# Changing a minibinder against holo-[acyl-carrier-protein] synthase

The starting design is a helical minibinder of 63 residues that rests its second and third helices against strands of its target, holo-[acyl-carrier-protein] synthase from unclassified candidate division Zixibacteria.

Target sequence: MAKAKNSIGIDLVEVSKIQASHKRFGRRFLAKVLTKGEMAYCRRKRNFYQSISVRFAAKEAFKKALSIYWAKSISWQEVEVTVNKNKVPELKLSPRLRRILGNKQIALSLSHTENFAVAVVLISSIHNS

Starting design: DEEEEVEAEFEAVVRRALEKGVIDEEVFRRLRAQFRSRMRSGEFNEEEARLFIRALRRLFRRR

The two are predicted to dock like this:
Amino acid sequence: MAKAKNSIGIDLVEVSKIQASHKRFGRRFLAKVLTKGEMAYCRRKRNFYQSISVRFAAKEAFKKALSIYWAKSISWQEVEVTVNKNKVPELKLSPRLRRILGNKQIALSLSHTENFAVAVVLISSIHNS
Amino acid sequence: DEEEEVEAEFEAVVRRALEKGVIDEEVFRRLRAQFRSRMRSGEFNEEEARLFIRALRRLFRRR
């Protein structure tokens, strides 16, 4: 089987642990995990910590999905969760990560409750378009 | 029992995705292994498991 593999990553995050990390480490924690654009977005949301938690989970899920293509570390800042005009979350990658993945497609799904956040990332190679 | 219902729901979602070609056999195996492992270890309560299933449905619907 010489066909390119698809990959999926998942991560589940307890919102209270994100809140505790922010309380303990202050802005350093948020600045480490979030891009400036993500921070601006999350500050506008009523569910501040849930919004942070899904982004944390998204980046962890992406790293897991990426691992079959690239086993080395990546920076939190190289992955950004954006929301398009239809309110659908998407991943924006650094030029370096985009080059690593080439034309592979990335699908992202986020969900949360008061207490938990989950992210699922699917990286796929499509032979036909 | 609620755990059996959640597990059956998970299986239905991923099996349908496999049959429709949205995911391949490798992705299917990894999803089943991760879900079952988290259920057995107690890392998934019912709320967490249902949240995960909801995220999968959304992901597969876009495909």

Binder helix 2 lies along target N6, S7, I8 and I10. Helix 3 follows target A107 through T113 and covers target F116, V118 and V120, while the loop between these helices meets target L12. Every structure and effect on binding here is a model's presumably reasonable guess, not a measurement.

Each variant is made from, and compared with, the baseline, meaning the best design so far. Residues belong to the binder unless marked as the target's.

## Variant 1: F to I at position 44, L to F at position 59

Loop residue F44 touches target L12, and L59 in helix 3 sits against target A107, L108, S109 and V120. What happens when one gives up a ring and the other gains one?

Prediction: The pair is predicted to diminish binding and is dropped. The model cannot place the binder reliably. Phenylalanine may crowd position 59, but either change could be responsible.

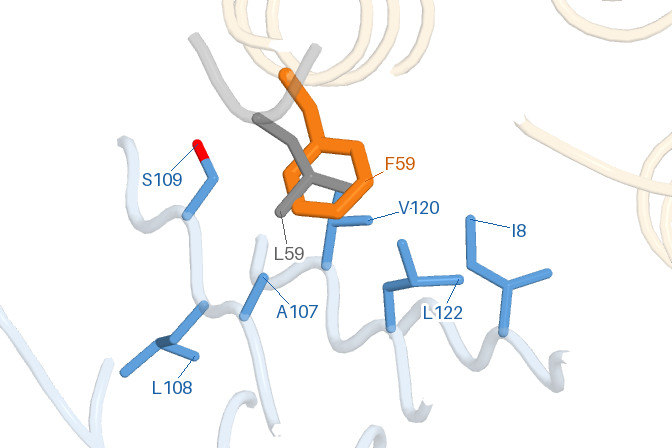
L to F at position 59 near target A107, L108, S109 and V120, with the old side chain gray, the new one orange and target residues blue. The close-ups each come from a single predicted structure, whose polar contacts are dashed; a bond that most other predictions lack is treated as absent in the text.

## Variant 2: R to F at position 54

R54 in helix 3 only grazes target S111 and H112. Does an aromatic ring make a difference?

Prediction: The change is predicted to be harmless but no help, so R54 stays. F54 rests on target S111, a small polar residue that probably offers a ring little.

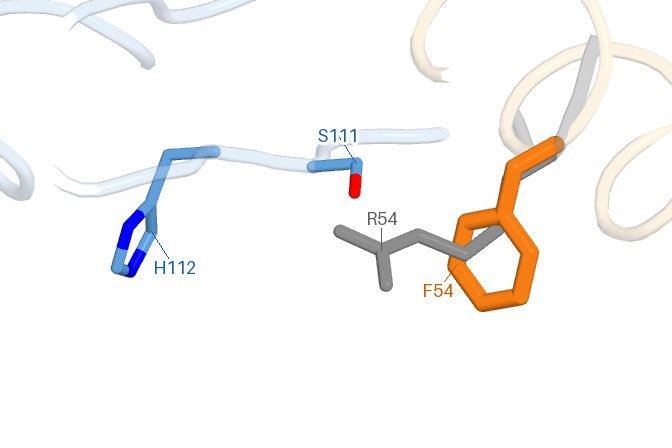
R to F at position 54, beside target S111 and H112.

## Variant 3: L to I at position 51, L to P at position 56

In helix 3, L51 nestles among target S111, H112, T113, F116, A117 and V118, and L56 touches target V120. How do isoleucine and proline fare?

Prediction: This variant is far less likely to bind, by the model, and both leucines stay. No dependable bound arrangement emerges. Proline lacks the backbone NH that a helix uses and may distort this one, though isoleucine could also fit poorly.

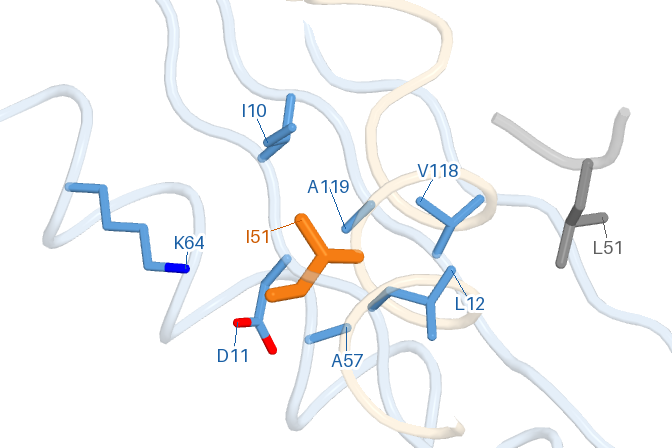
L to I at position 51, with the variant laid onto the earlier design's pose, near target I10, D11, L12 and V118.

## Variant 4: V to I at position 27, L to I at position 31, R to Y at position 62

In helix 2, V27 contacts target N6, S7 and I8, and L31 contacts target I8 and I10. R62 in helix 3 hydrogen-bonds to the backbone of target L108. What follows from changing all three?

Prediction: Together they are predicted to be harmful, and none is kept. The binder's placement becomes uncertain. Altered packing or loss of arginine's hydrogen bond might contribute, but the effects cannot be separated.

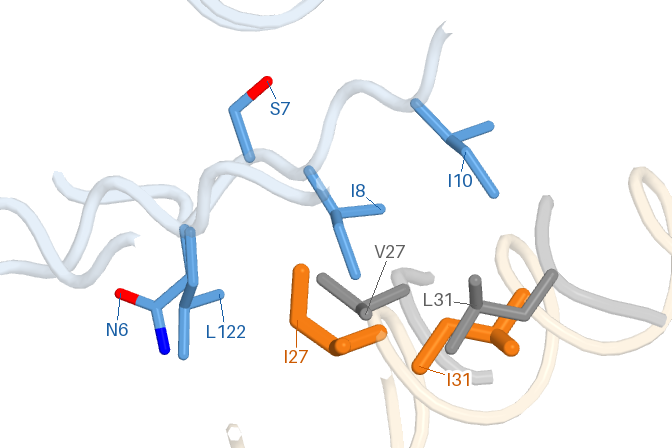
V to I at position 27 and L to I at position 31, with target N6, S7, I8 and I10.

## Variant 5: L to F at position 31

L31 lies against the hydrophobic pair of target I8 and I10. How does a larger hydrophobic residue do?

Prediction: Phenylalanine is predicted to diminish binding, so the baseline stands. The model settles on no convincing complex, perhaps because the rigid ring is too bulky for this spot.

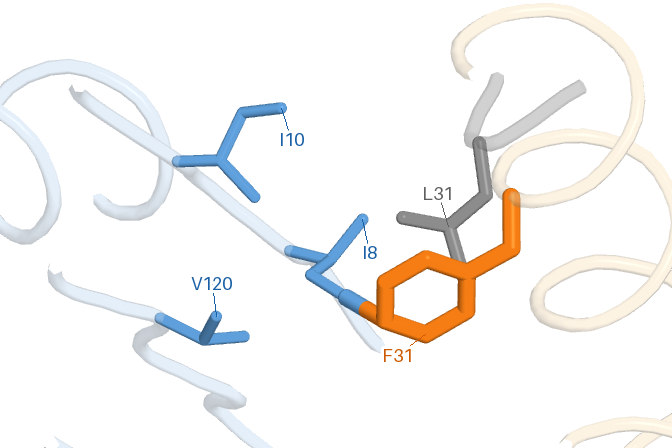
L to F at position 31, near target I8, I10 and V120.

## Variant 6: R to K at position 58

R58 in helix 3 hydrogen-bonds to the backbone of target L110. Does it matter which positive side chain sits here?

Prediction: Lysine is predicted to boost binding and enters the baseline. K58 makes the same backbone bond, while R63 loses its hydrogen bond to target S124. These contacts do not explain the gain.

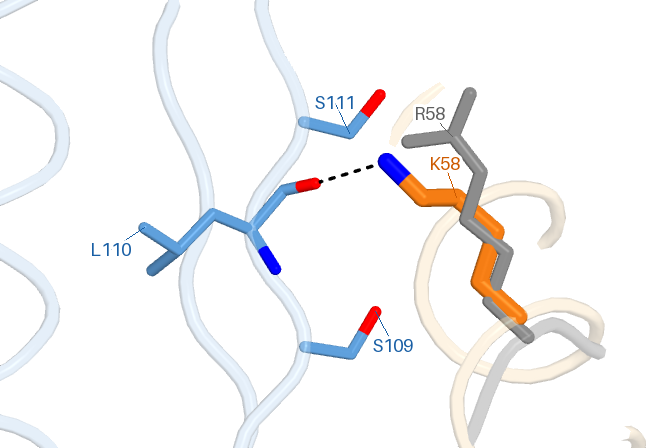
R to K at position 58, alongside target S109, L110 and S111.

## Variant 7: F to M at position 44, R to L at position 63

In this baseline, F44 only brushes target L12, and the terminal R63 hardly reaches target S124. What do methionine and leucine bring?

Prediction: The design becomes far more likely to bind, by the model, and both changes carry forward. M44 settles against target L12, and L63 against target L122. R38 also gains contact with target L12 and F52 with target V120, while E47 stops packing against target T113. Better hydrophobic contact at both ends of helix 3 is a plausible reason, though neither change can be credited alone.

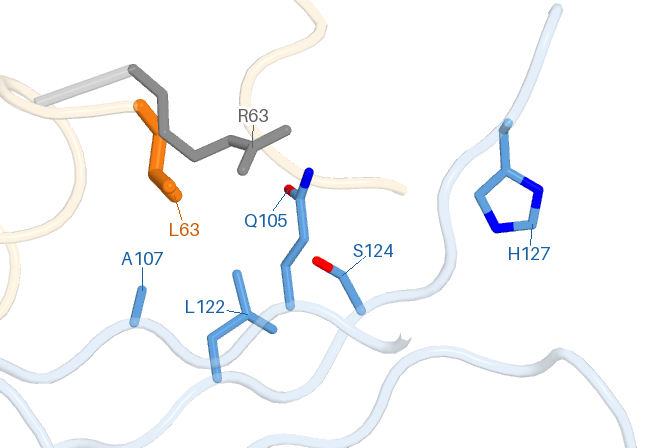
R to L at position 63, with target A107, L122 and S124.

## Variant 8: E to A at position 48

E48 in helix 3 leans on target L12 and F116. What if it is trimmed to a methyl group?

Prediction: Alanine is predicted to leave binding about the same and is not adopted. A48 touches both target residues, suggesting that the carboxylate is dispensable. N45 gains contact with target F116, and E47 meets target T113 and hydrogen-bonds to target N115, but R38 leaves target L12.

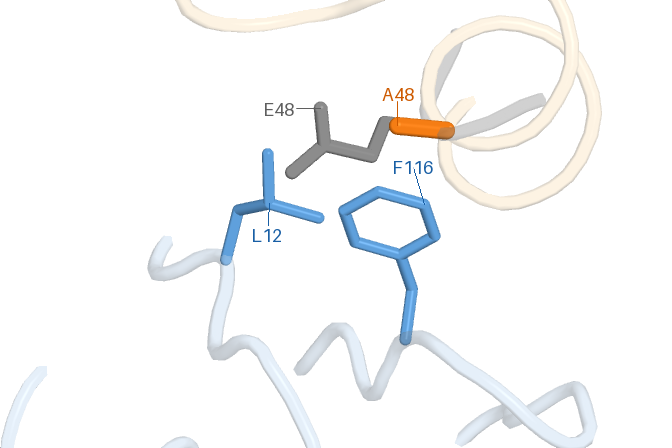
E to A at position 48, beside target L12 and F116.

## Variant 9: Q to F at position 34

Q34 in helix 2 rests on target I10. How does a nonpolar ring compare with this polar amide?

Prediction: The change is predicted to be helpful and joins the baseline. F34 spans target I10 and L12, although R38 loses contact with the latter. The ring probably suits these aliphatic side chains better than an amide does.

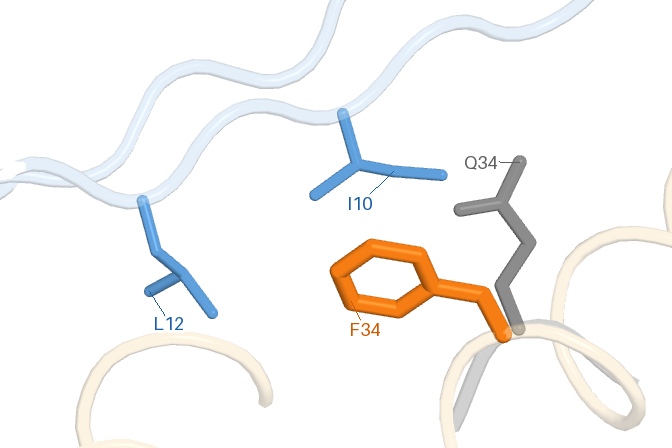
Q to F at position 34, with target I10 and L12.

## Variant 10: L to I at position 31

L31 still touches target I8 and I10. What does isoleucine do on its own?

Prediction: By the model, this variant is about as likely to bind, and the baseline is unchanged. I31 keeps contact with target I8 but not target I10. This hints that the other changes caused the setback in variant 4, although that baseline was different.

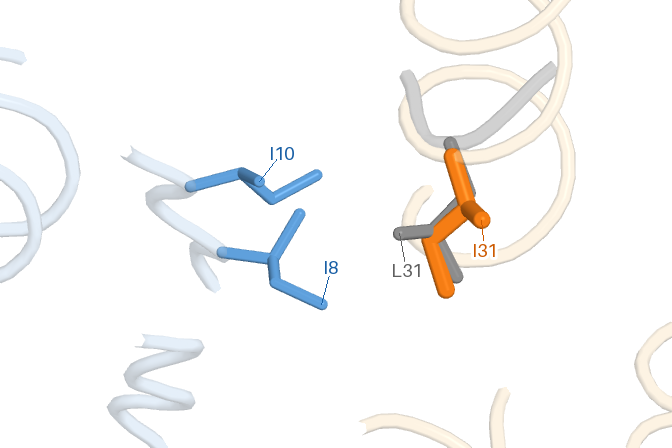
L to I at position 31, next to target I8 and I10.

## Variant 11: R to L at position 62

R62 lies against target V88 and bonds to the backbone of target L108. What happens with a side chain that cannot hydrogen-bond?

Prediction: Leucine is predicted to be harmless, with no gain to carry forward. L62 only skims those target residues, while R30 gains a hydrogen bond to target S7. The bond made by R62 appears dispensable here.

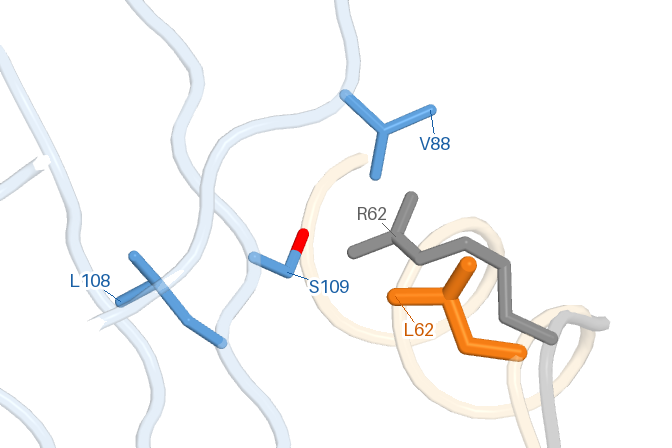
R to L at position 62, near target V88, L108 and S109.

## Variant 12: F to Y at position 34

F34 covers target I10 and L12. Does adding a hydroxyl matter?

Prediction: Predicted binding holds roughly steady, and F34 stays. Y34 covers the same pair, suggesting that the ring is what counts. R30 trades its packing against target I8 for a hydrogen bond to target S7.

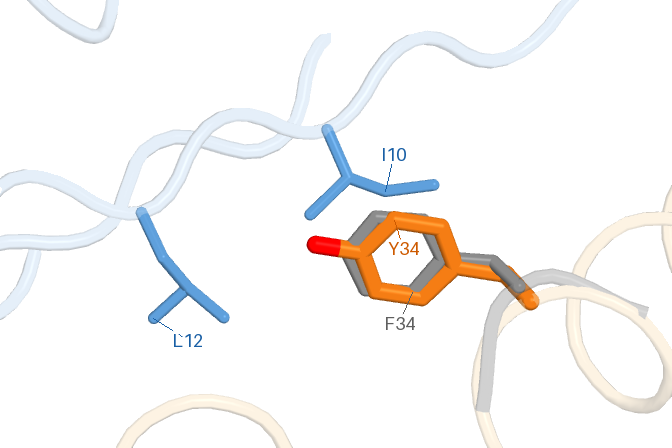
F to Y at position 34, beside target I10 and L12.

## Variant 13: E to I at position 48

E48 now rests on target F116 alone. How does a branched hydrophobic residue fare?

Prediction: The change is predicted to be neutral and is set aside. I48 reaches target L12 and F116, but M44 loses contact with target L12, so one contact may simply replace another.

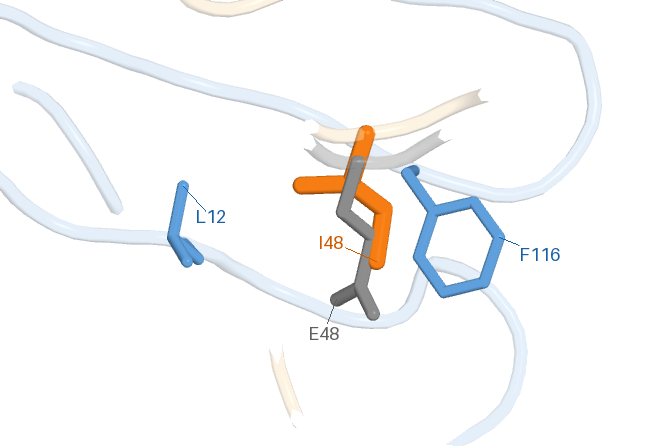
E to I at position 48, with target L12 and F116.

## Variant 14: R to K at position 30

R30 in helix 2 lies along target I8 and hydrogen-bonds to its backbone. What does lysine do at this site?

Prediction: Binding is about equally likely, by the model, so R30 remains. K30 keeps the packing without the bond, and R54 gains a hydrogen bond to target S111. The lost bond may be minor, or offset by the new one.

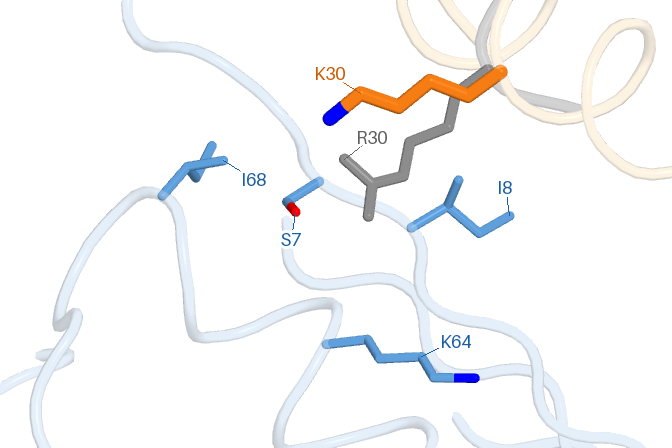
R to K at position 30, among target S7, I8, K64 and I68.

## Variant 15: R to S at position 30, L to F at position 59, R to T at position 62

R30 and R62 bond to the backbone at target I8 and L108, respectively, and L59 sits on target A107, L108, S109 and V120. What comes of shortening both arginines and enlarging the leucine?

Prediction: The combination is predicted to diminish binding sharply and is discarded. No trustworthy placement is found. F59 also appears in variant 1, which makes crowding a suspect, but losing both arginines could matter too.

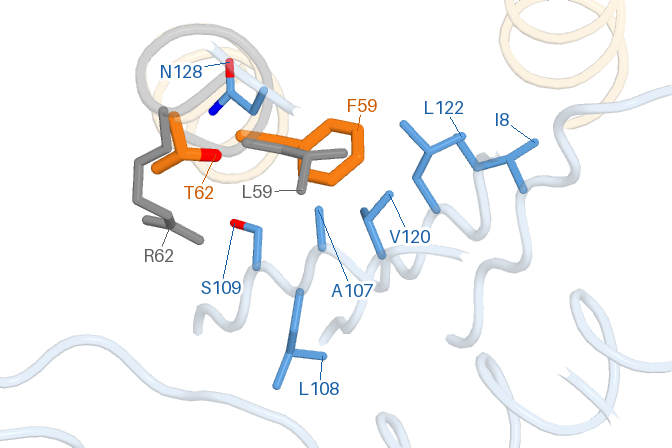
L to F at position 59 and R to T at position 62, near target A107, L108, S109 and V120.

## Variant 16: E to P at position 26

E26, near the start of helix 2, makes only glancing contact with target N6. What is the effect of proline here?

Prediction: Proline is predicted to be harmless, though no better, and is not kept. P26 has no lasting contact with the target. A helix's first turn often tolerates proline, which may explain the result.

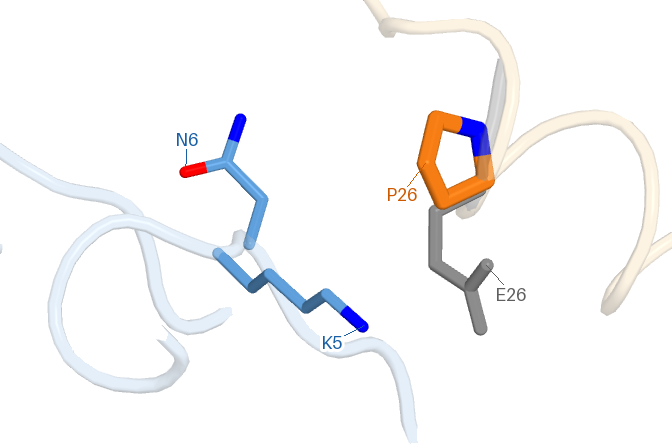
E to P at position 26, near target K5 and N6.

## Variant 17: L to N at position 51, L to P at position 59

L51 contacts target S111 through T113 and F116 through V118, while L59 contacts target A107 through S109 and V120. How do an amide and a proline serve in their place?

Prediction: The pair is predicted to be very harmful, and the leucines remain. The model cannot seat the binder with confidence. Asparagine probably removes hydrophobic packing and proline may disrupt helix 3, but their shares are unknown.

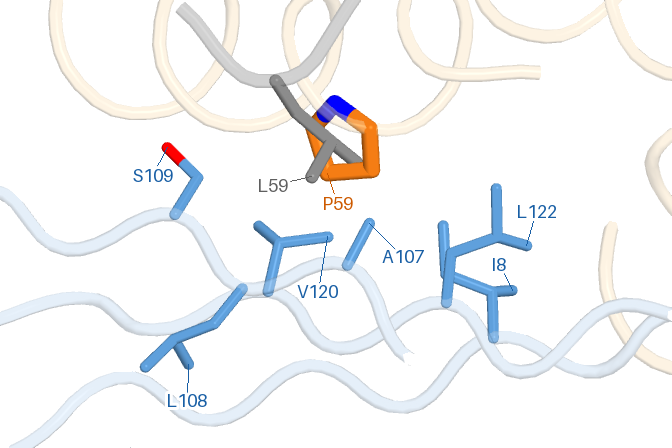
L to P at position 59, with target A107, L108, S109 and V120.

## Variant 18: E to R at position 3, L to I at position 31, E to A at position 48

E3 in helix 1 has no stable target contact, L31 touches target I8 and I10, and E48 touches target F116. What happens when a charge reversal accompanies two changes seen before?

Prediction: This variant is more likely to bind, by the model, and all three changes are kept. R3 stays off the target, I31 touches only target I8, and A48 meets target L12 and F116. N45 gains contact with target F116 and E47 hydrogen-bonds to target N115, while F34 leaves target L12.

The contacts do not clearly explain the gain. I31 and A48 are each neutral in earlier variants and R3 is never tested alone, so the credit belongs to the combination.

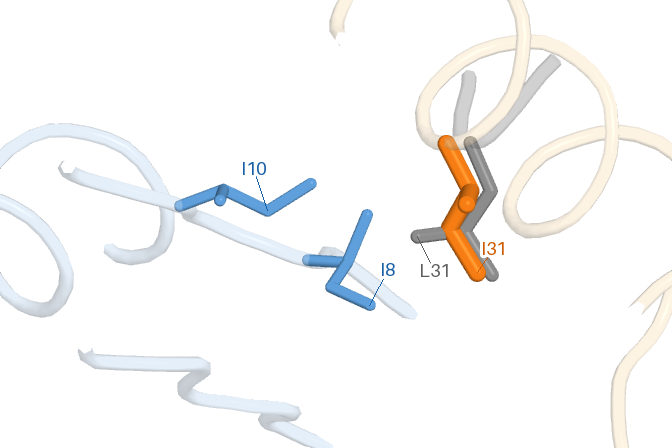
L to I at position 31, alongside target I8 and I10.

## Variant 19: K to N at position 58

K58 now hydrogen-bonds to target S111 as well as the backbone of target L110. How does a shorter, uncharged side chain compare?

Prediction: Asparagine is predicted to make little difference, and K58 stays. N58 only lightly touches target S109 and S111. Lysine's hydrogen bonds thus seem inessential and are unlikely to explain its advantage over arginine.

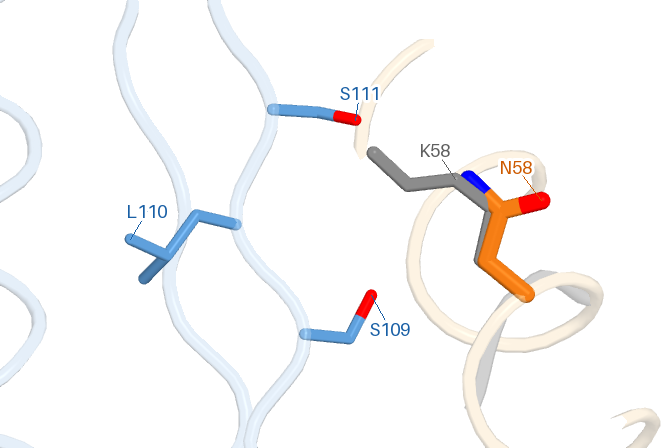
K to N at position 58, beside target S109, L110 and S111.

## The resulting design

Variant 18 is the best overall and is far more likely to bind than the starting design, by the model. It carries R3, I31, F34, M44, A48, K58 and L63.

Final sequence: DEREEVEAEFEAVVRRALEKGVIDEEVFRRIRAFFRSRMRSGEMNEEAARLFIRALRKLFRRL

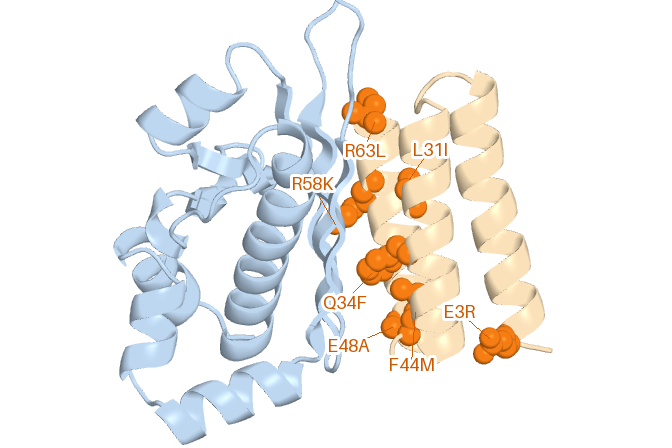
The whole final complex, with the target pale blue, the binder pale orange and side chains that differ from the start as orange spheres.

## What this target wants from a binder

The predictions favor a hydrophobic face laid across the target's strands. On helix 3, L51 covers the patch around target F116 and V118, while F52, L56 and L59 gather around target V120. Every variant that replaces one of these leucines is predicted to diminish binding, although each includes more than one change.

On helix 2, the predictions favor an aromatic ring, F or Y, at position 34 over target I10, and an aliphatic L or I at position 31 against target I8. The largest predicted gain comes from M44 and L63 together, which reach target L12 and L122.

The polar contacts tested appear more forgiving. Lysine is preferred to arginine at position 58, with asparagine about as good as lysine, and the hydrogen bonds from positions 30 and 62 can each be given up. Position 48 accepts E, A or I.

The predictions argue against phenylalanine at position 31. With less certainty, because the changes come in groups, they also argue against a ring at position 59, proline at position 56 or 59, and replacing L51.